Side-chain replacements in an antibody Fv directed at a PRD domain-containing protein

The target is a PRD domain-containing protein from Bacillales, possibly a single domain of it: MQMINAIVQEVAKQLDANLSEVSELNNLMTAALAETTRLGLTVPRDRWLAMGVHMLGFLRRMRSGETLPPVEKELYAEIPPEMLHLAGRVLAAAGSEREAGDAEVFLMAVHFEAARALQQEQP

The starting Fv has its heavy chain (HC) and light chain (LC) each numbered sequentially: VH: QVQLQQSGPRLVRPSQTLSLTCAISGDSSSLKLSIWSWIRQSPSRGLEWLGRTQYISGWINDYAVSVKSRITVNPDTSRNQFTLQLNSVTPEDTALYYCARFSHLIFSLGIWGQGTLVTVSS VL: QSALTQPASVSGSPGQSITISCTGTSSDIGDSDSVSWYQQHPDKAPKVLLYEVSRRASGVSSRFSGSKSGNTASLTISGLQAEDQADYHCSSNSILGRAVFGGGTKLTVL

Folding the sequences together gives this model.
């Protein structure tokens, strides 16, 4: 919890976030922490920072209606479905009227998969 | 496969602007999905990160302090390329210039252009 | 003027193991998960070998391994081969793509 607050403040400083954006980012980060804890997934600090940057960009794109370009189908196959579903649940915590597009879910899932793969390599 | 192809002049006079282009090719490679960087290399300084551009909700740039007053990195989504402009060059800017892609997946510069040797001389 | 300190050169014989060090600050190395190593052959662009301290890039031999202790990251090459003769660079990367590099290490295989 204290780490999540520090991450949110760092991202807010880097990307000049307003108070509303900080609150929304905190909600997404808290959702991600809850989901990763439930799954026993350990996420390193630098990965939390990268996720926070992505989450703020996601929140801003959802508000503006902008979408990311499509990601190749072959790249989706490299991500376990469990990680794609995790990413979808976390992004849904934004409460946006619009669903997160496939590219948004994929890019978020990459963060979770990277953490999972690193954890598997630990002795 | 994503590939980075560099172009630009190899000789620039002191006080002028160095301009280099990095064209991105390969299936569905998009400027908006990665961080796009410029690095240079010289015998006296080794590898030196110069700056990068990234799309988040709009384009955000970050530059090395040593060149911050003189550098601009510009994305061009319509041509799927990004450029380096370095103003007021001196012979100390003579170096092998690389563009590269930084990935959040690996927190590293995973794909590099071929390099462009730029000489700053009268 | 390099932000990270590497030895200028190291050497070893085929079959031996060698280690290249990379020392920096706590913010660049000690507290960072984002340490990378690059291999650079003459007249070639650098190629990433390791990222996140110890993870091998795709296609990189398990002879290359990485570790970190305190403010020093280490690249170890076991079973040294002639083609390992190259320059090796460490870097510390922020998650927003800012990078600092070591001065580079020339590995000679004797």
């Amino acid at each position: 919890m204290q780490m999540i607050n520090a991450i949110v403040q760092e991202v807010a400083k880097q990307l000049d976030a307003n108070l509303s954006e900080v609150s929304e980012l905190n909600n997404l980060m808290t959702a991600a922490l809850a989901e990763t804890t439930r799954l026993g997934l350990t996420v390193p600090r630098d990965r939390w920072l990268a996720m926070g940057v992505h989450m703020l960009g996601f929140l801003r794109r959802m508000r503006s209606g902008e979408t990311l370009p499509p990601v190749e189908k072959e790249l989706y196959a490299e991500i376990p479905p469990e990680m794609l579903h995790l990413a979808g649940r976390v992004l849904a915590a934004a409460g946006s009227e619009r669903e997160a597009g496939d590219a948004e879910v994929f890019l978020m899932a990459v963060h979770f998969e990277a953490a999972r793969a690193l954890q598997q390599e630990q002795p | 496969q994503v590939q980075l192809q560099q172009s630009g002049p190899r000789l620039v006079r002191p006080s002028q602007t160095l301009s280099l282009t990095c064209a991105i090719s390969g299936d569905s490679s998009s400027l908006k999905l990665s961080i796009w960087s410029w690095i240079r290399q010289s015998p006296s300084r080794g590898l030196e990160w110069l700056g990068r551009t990234q799309y988040i909700s709009g384009w955000i740039n970050d530059y090395a302090v040593s060149v911050k007053s003189r550098i601009t990195v510009n994305p061009d989504t319509s041509r799927n390329q990004f450029t380096l402009q370095l103003n007021s060059v001196t012979p100390e800017d003579t170096a092998l210039y690389y563009c590269a892609r930084f990935s959040h997946l690996i927190f590293s510069l995973g794909i590099w252009g071929q390099g462009t040797l730029v000489t700053v001389s009268s | 003027q390099s932000a990270l300190t590497q030895p200028a050169s190291v050497s070893g014989s085929p079959g031996q193991s060698i280690t290249i060090s990379c020392t920096g600050t706590s913010s660049d190395i000690g507290d960072s998960d984002s340490v990378s190593w690059y291999q650079q052959h003459p007249d070639k662009a650098p190629k990433v070998l390791l990222y996140e301290v110890s993870r091998r890039a795709s296609g990189v031999s398990s002879r290359f391994s990485g570790s970190k202790s305190g403010n020093t990251a280490s690249l170890t090459i076991s079973g040294l081969q002639a083609e390992d003769q190259a320059d090796y660079h460490c870097s510390s990367n922020s998650i927003l793509g800012r990078a600092v590099f070591g001065g580079g290490t020339k590995l000679t295989v004797l």

All structures and binding outcomes described here are computed predictions, and none comes from an experiment.

The first mutant, HC K32Q, replaces a CDR-H1 lysine that forms a salt bridge with target E66 and rests on P69. When it is introduced, the predicted complex is tighter, and the mutant becomes the parent sequence. Glutamine keeps the P69 contact, while HC S57 gains a hydrogen bond to E66 and HC Y55 shifts its packing from E66 to L68. This rearrangement may more than repay the lost salt bridge.

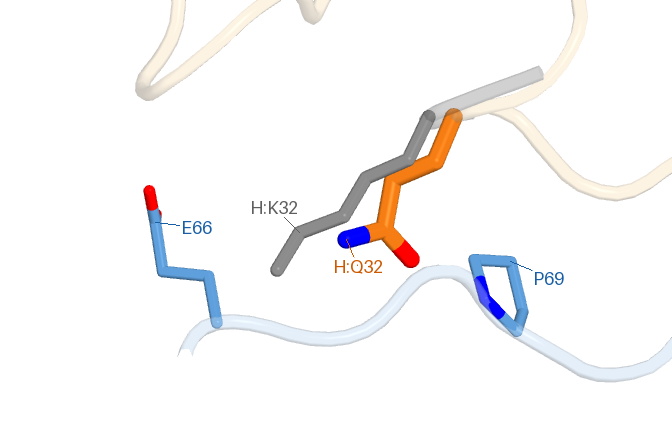
HC K32Q beside target E66 and P69, with the old side chain gray, the new one orange and target residues blue. Throughout, dashed lines are the polar contacts of just the one model drawn; the text follows the consensus of the predictions, so the two can differ.

HC S28H+Y55H alters a serine that grazes target E72 and L75 and the CDR-H2 tyrosine that hydrogen-bonds to E66 and lies against L68. With both in place, predicted binding falls, and the parent sequence stands. HC H28 finds no lasting partner, and H55 holds E66 but not L68. The HC S57 bond to E66 and the HC L33 contact with P69 also disappear, suggesting a loosened patch, although neither replacement can be singled out.

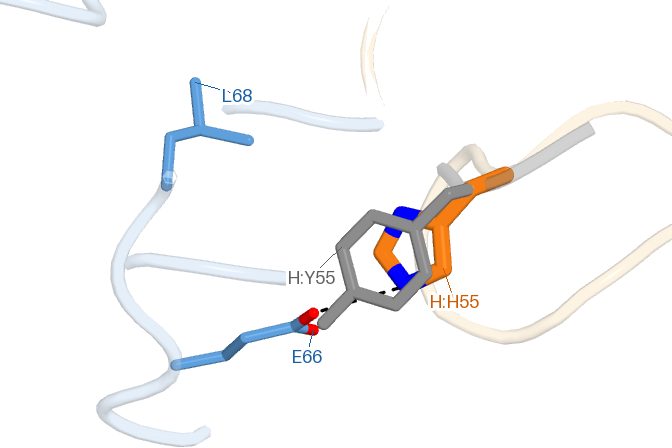
HC Y55H with target E66 and L68.

HC F107L changes a CDR-H3 phenylalanine lying against target D46, R47 and A50. The modelled interaction gains strength over the parent sequence, and the replacement is kept. Leucine touches only R47, but LC D33 and S34 gain hydrogen bonds to the target's R45–D46 segment. The smaller side chain probably lets CDR-L1 settle closer.

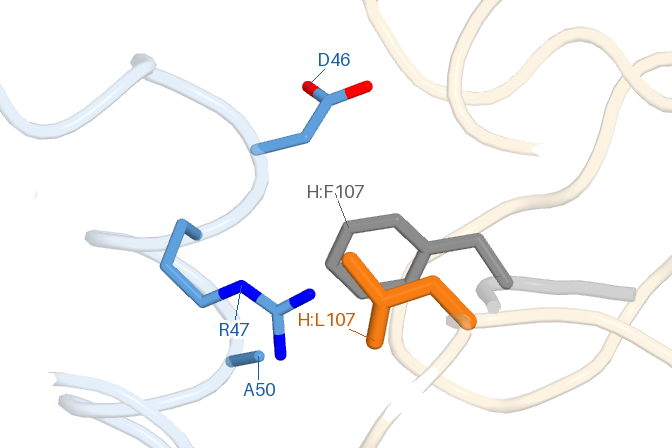
HC F107L with target D46, R47 and A50.

LC S94N affects a CDR-L3 serine with no persistent target contact. The change does not appreciably alter predicted affinity and is not retained. Asparagine likewise finds no partner, which presumably explains the indifference.

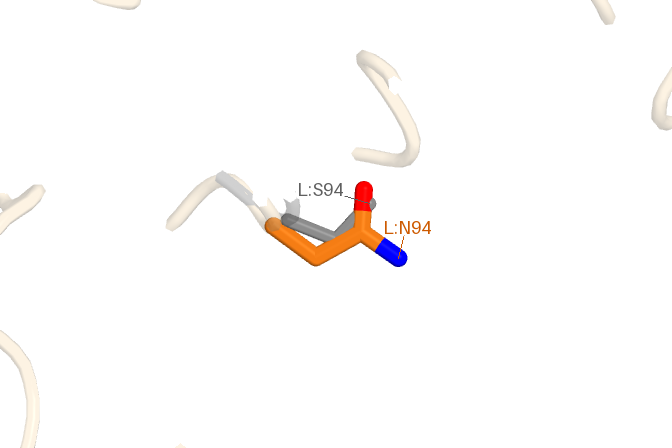
LC S94N, with no target residue near enough to be drawn.

LC E52T replaces the CDR-L2 glutamate that forms a salt bridge with target R47. Computed binding deteriorates sharply, and the mutant is discarded. Threonine only brushes L118, and HC Y55, HC S57 and LC D33 lose contacts too. A short, neutral side chain cannot balance the arginine's charge, and that pairing may help position the wider interface.

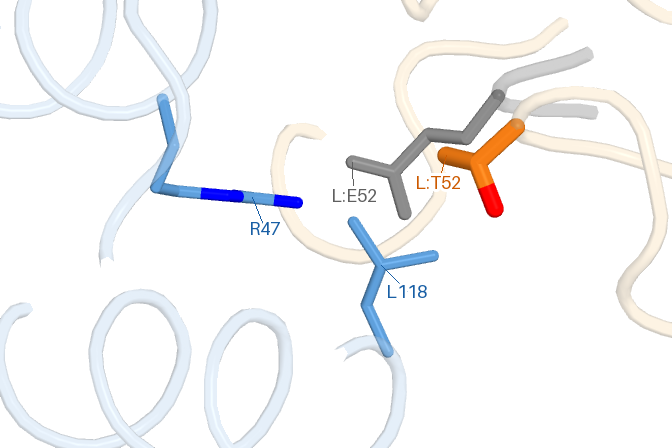
LC E52T with target R47 and L118.

HC F102Y+L105F changes a CDR-H3 phenylalanine without stable target contact and a leucine that touches target V110 and makes a backbone hydrogen bond to R47. When the pair is introduced, the modelled complex is tighter, and both enter the parent sequence. HC Y102 still has no stable contact, whereas F105 keeps the leucine's interactions and extends to E113 and A114. Broader coverage of this helix could help, but this mutant cannot apportion the gain.

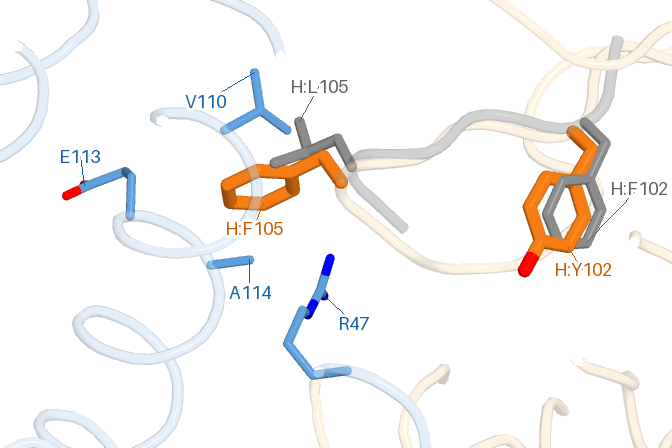
HC F102Y+L105F with target R47, V110, E113 and A114.

LC L96D replaces a CDR-L3 leucine resting on target Q14 and V53. With aspartate in place, predicted binding falls steeply, so leucine stays. The new residue makes no sustained contact, probably because a short, charged group prefers water to this partly nonpolar surface.

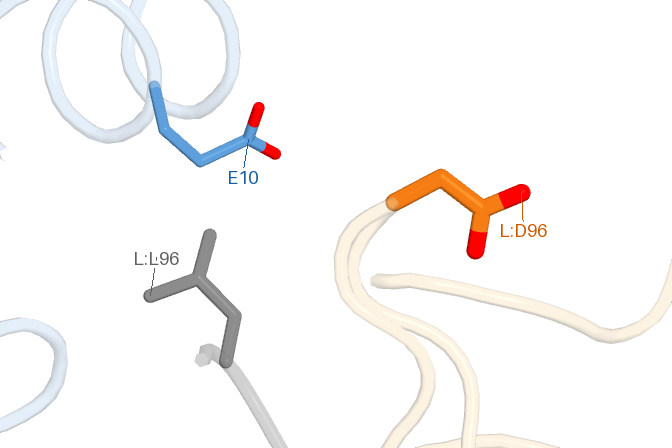
LC L96D near target E10, with the previous binder superimposed on the new pose.

HC D27E+L107T alters an aspartate near the like-charged target E72 and the leucine against R47. The computed interaction loses much strength against the parent sequence, and both replacements are dropped. HC E27 has no regular partner, T107 scarcely reaches R47, and HC L33 and F105 lose target L68 and E113, respectively. Poorer packing by the small, polar threonine is a plausible cause, though it is not isolated.

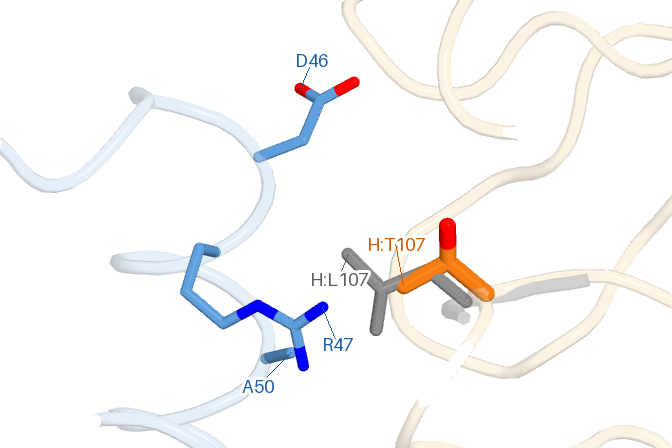
HC L107T with target D46, R47 and A50.

HC H104Y changes a CDR-H3 histidine whose backbone hydrogen-bonds to target R47. The change leaves expected affinity essentially unaltered and is not adopted. Tyrosine preserves the bond, as is reasonable for a main-chain interaction, while HC L33 loses its contact with P69 at no evident cost.

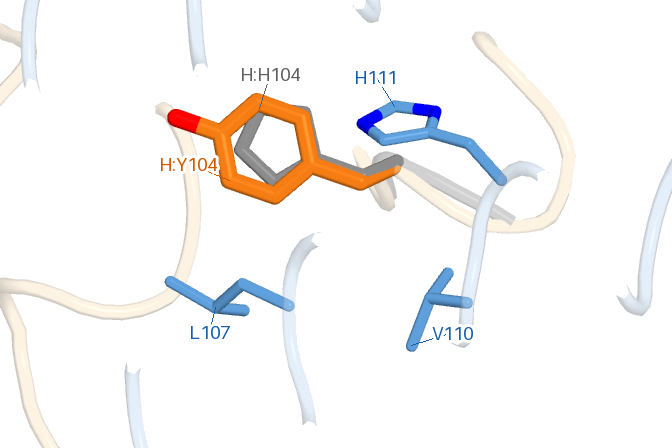
HC H104Y with target L107, V110 and H111.

HC L107R again replaces the leucine against target R47. Predicted binding deteriorates, and the parent sequence is kept. Arginine still lies along R47 but brings a like charge close to it, and LC D33 loses its contacts with P44 and the R45 backbone. Electrostatic repulsion, perhaps compounded by bulk, is the likely reason.

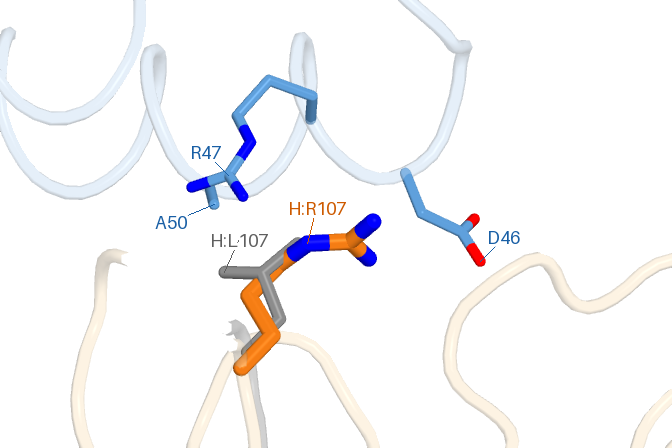
HC L107R with target D46, R47 and A50.

HC G26S+LC L96F alters a CDR-H1 glycine lacking steady contact and the leucine on target Q14 and V53. When both are introduced, the predicted complex is about as tight as before, and neither is carried forward. HC S26 gains no partner, while LC F96 adds E10, V11 and L49 to the leucine's contacts. The site seems to accept a larger hydrophobic group, but the extra contact brings no evident benefit in this pair.

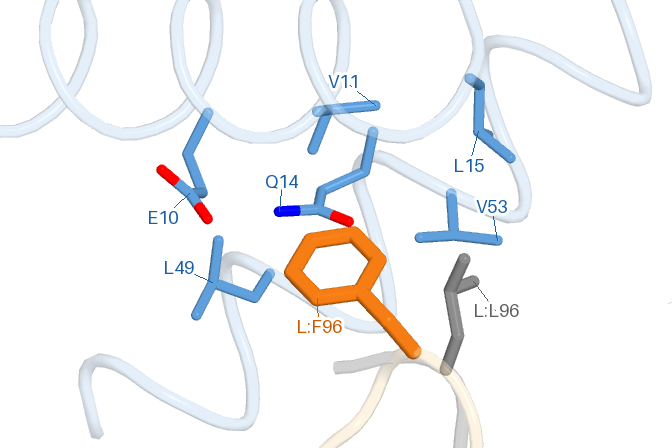
LC L96F with target E10, V11, Q14, L15, L49 and V53.

HC L33T replaces a CDR-H1 leucine nestled against the target's L68, P69 and L107. With threonine in place, modelled binding falls, and the mutant is set aside. Only the contact with target L107 survives, suggesting that threonine is too short and polar to span this hydrophobic patch.

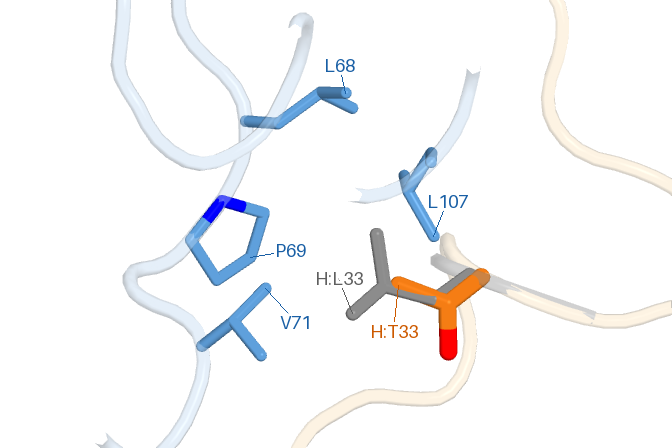
HC L33T with target L68, P69, V71 and L107.

HC F105L reverts the phenylalanine that covers target V110, E113 and A114, leaving HC Y102 in place. The predicted interaction keeps roughly the strength of the parent sequence, which remains unchanged. Leucine retains V110 and the backbone bond to R47, and HC L107 gains contact with D46. The ring therefore appears dispensable, and the earlier gain may owe something to HC F102Y, though the contacts do not show how.

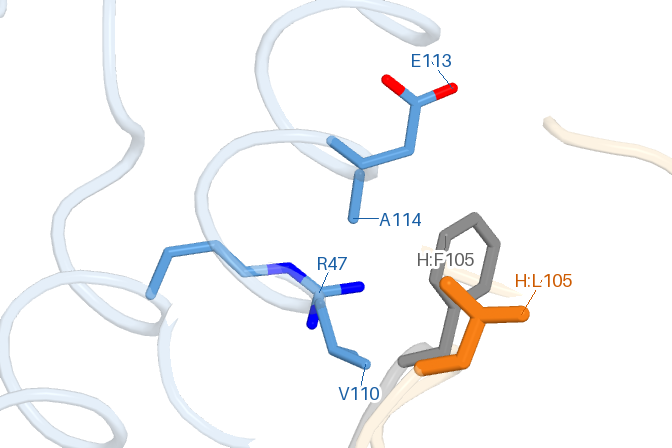
HC F105L with target R47, V110, E113 and A114.

HC H104L+F105L combines that reversion with replacement of the neighboring histidine, both original residues making backbone bonds to target R47. The change decreases predicted affinity and is rejected. The backbone bonds persist, HC L104 touches H111, L105 touches V110 and A114, and HC L107 again reaches D46. Since F105L alone is neutral, H104L is implicated, at least in this combination, but the contacts leave the loss unexplained.

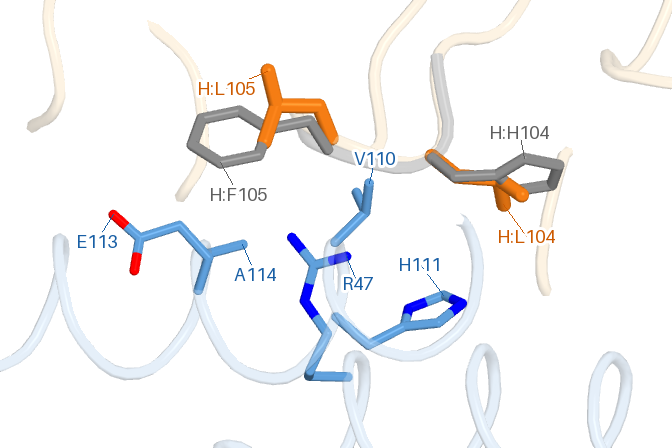
HC H104L+F105L with target R47, V110, H111, E113 and A114.

HC S29M+LC D33N changes a serine with no lasting contact and an aspartate that rests on target P44 and D46 and hydrogen-bonds to the R45 and D46 backbone, despite D46's like charge. Computed binding deteriorates greatly, and the parent sequence stands. HC M29 finds no partner. LC N33 keeps the packing and its own backbone bond but loses the side-chain bonds. HC Q32 and L33 also leave the target's L68–P69 loop, while HC L33 and F105 pick up target H54 and L107, respectively. The carboxylate's bonds may outweigh its repulsion, but a disturbance of CDR-H1 by methionine could also be responsible.

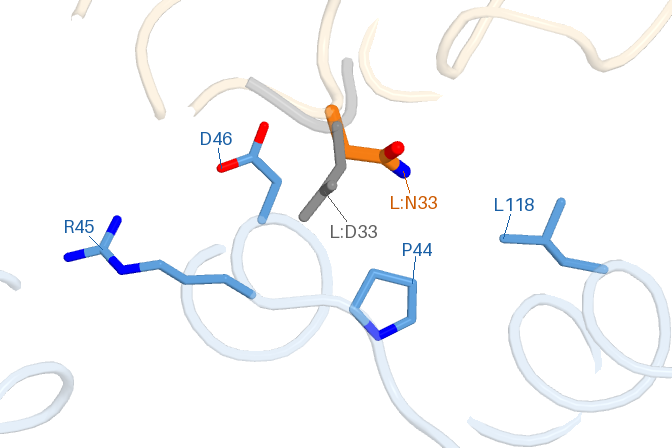
LC D33N with target P44, R45, D46 and L118.

HC Q32K+L107F restores the starting residues where glutamine touches target P69 and leucine touches R47. When both are introduced, the predicted complex is much weaker, and neither is kept. Lysine regains the E66 salt bridge and phenylalanine regains D46 and A50, but HC S57 loses E66, Y55 moves from L68 to E66, and F105 loses E113. The result agrees with the earlier single replacements and suggests that these residues make their contacts at their neighbors' expense.

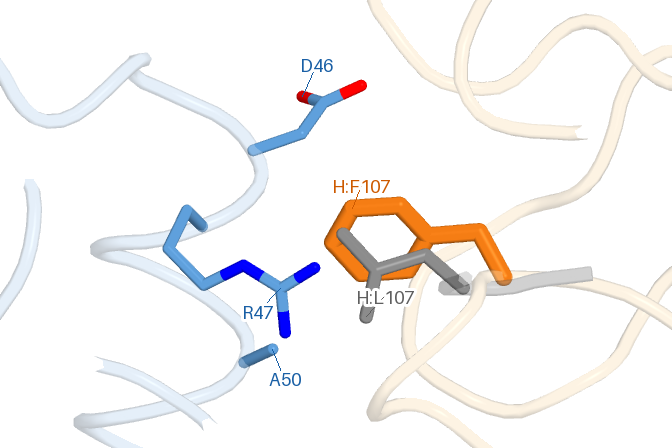
HC L107F with target D46, R47 and A50.

The best design overall carries HC K32Q+F102Y+L105F+F107L with an unchanged LC. Its interface is modelled with confidence, and it is predicted to bind far better than the starting Fv: VH: QVQLQQSGPRLVRPSQTLSLTCAISGDSSSLQLSIWSWIRQSPSRGLEWLGRTQYISGWINDYAVSVKSRITVNPDTSRNQFTLQLNSVTPEDTALYYCARYSHFILSLGIWGQGTLVTVSS VL: QSALTQPASVSGSPGQSITISCTGTSSDIGDSDSVSWYQQHPDKAPKVLLYEVSRRASGVSSRFSGSKSGNTASLTISGLQAEDQADYHCSSNSILGRAVFGGGTKLTVL

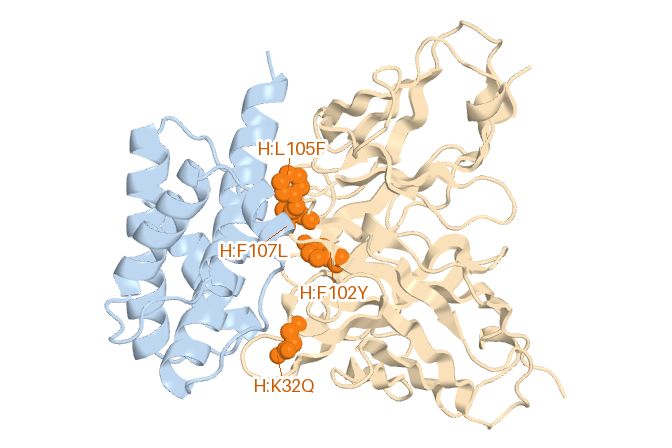
The final complex, with the target pale blue, the binder pale orange and side chains that differ from the start as orange spheres.

The predictions favor a binder organized around target D46 and R47. R47 takes a salt bridge from an acidic LC E52, backbone bonds from HC 104 and 105, and packing from a medium-sized aliphatic residue at HC 107, where leucine outperforms phenylalanine and arginine. D46 is held by hydrogen bonds from LC S32, D33 and S34. On the target's E66–P69 loop, the models prefer neutral glutamine at HC 32 and hydrophobic leucine at HC 33, with HC Y55 and S57 bonding to E66. Leucine or phenylalanine serves at both HC 105 and LC 96, and histidine or tyrosine at HC 104.

The predictions disfavor removing the charge at LC 52, placing aspartate at LC 96 and shortening HC 33 to threonine. Evidence from paired replacements also cautions against HC Y55H, H104L and L107T and LC D33N. Overall, they favor side chains that preserve their neighbors' interactions over those that merely touch more of the target.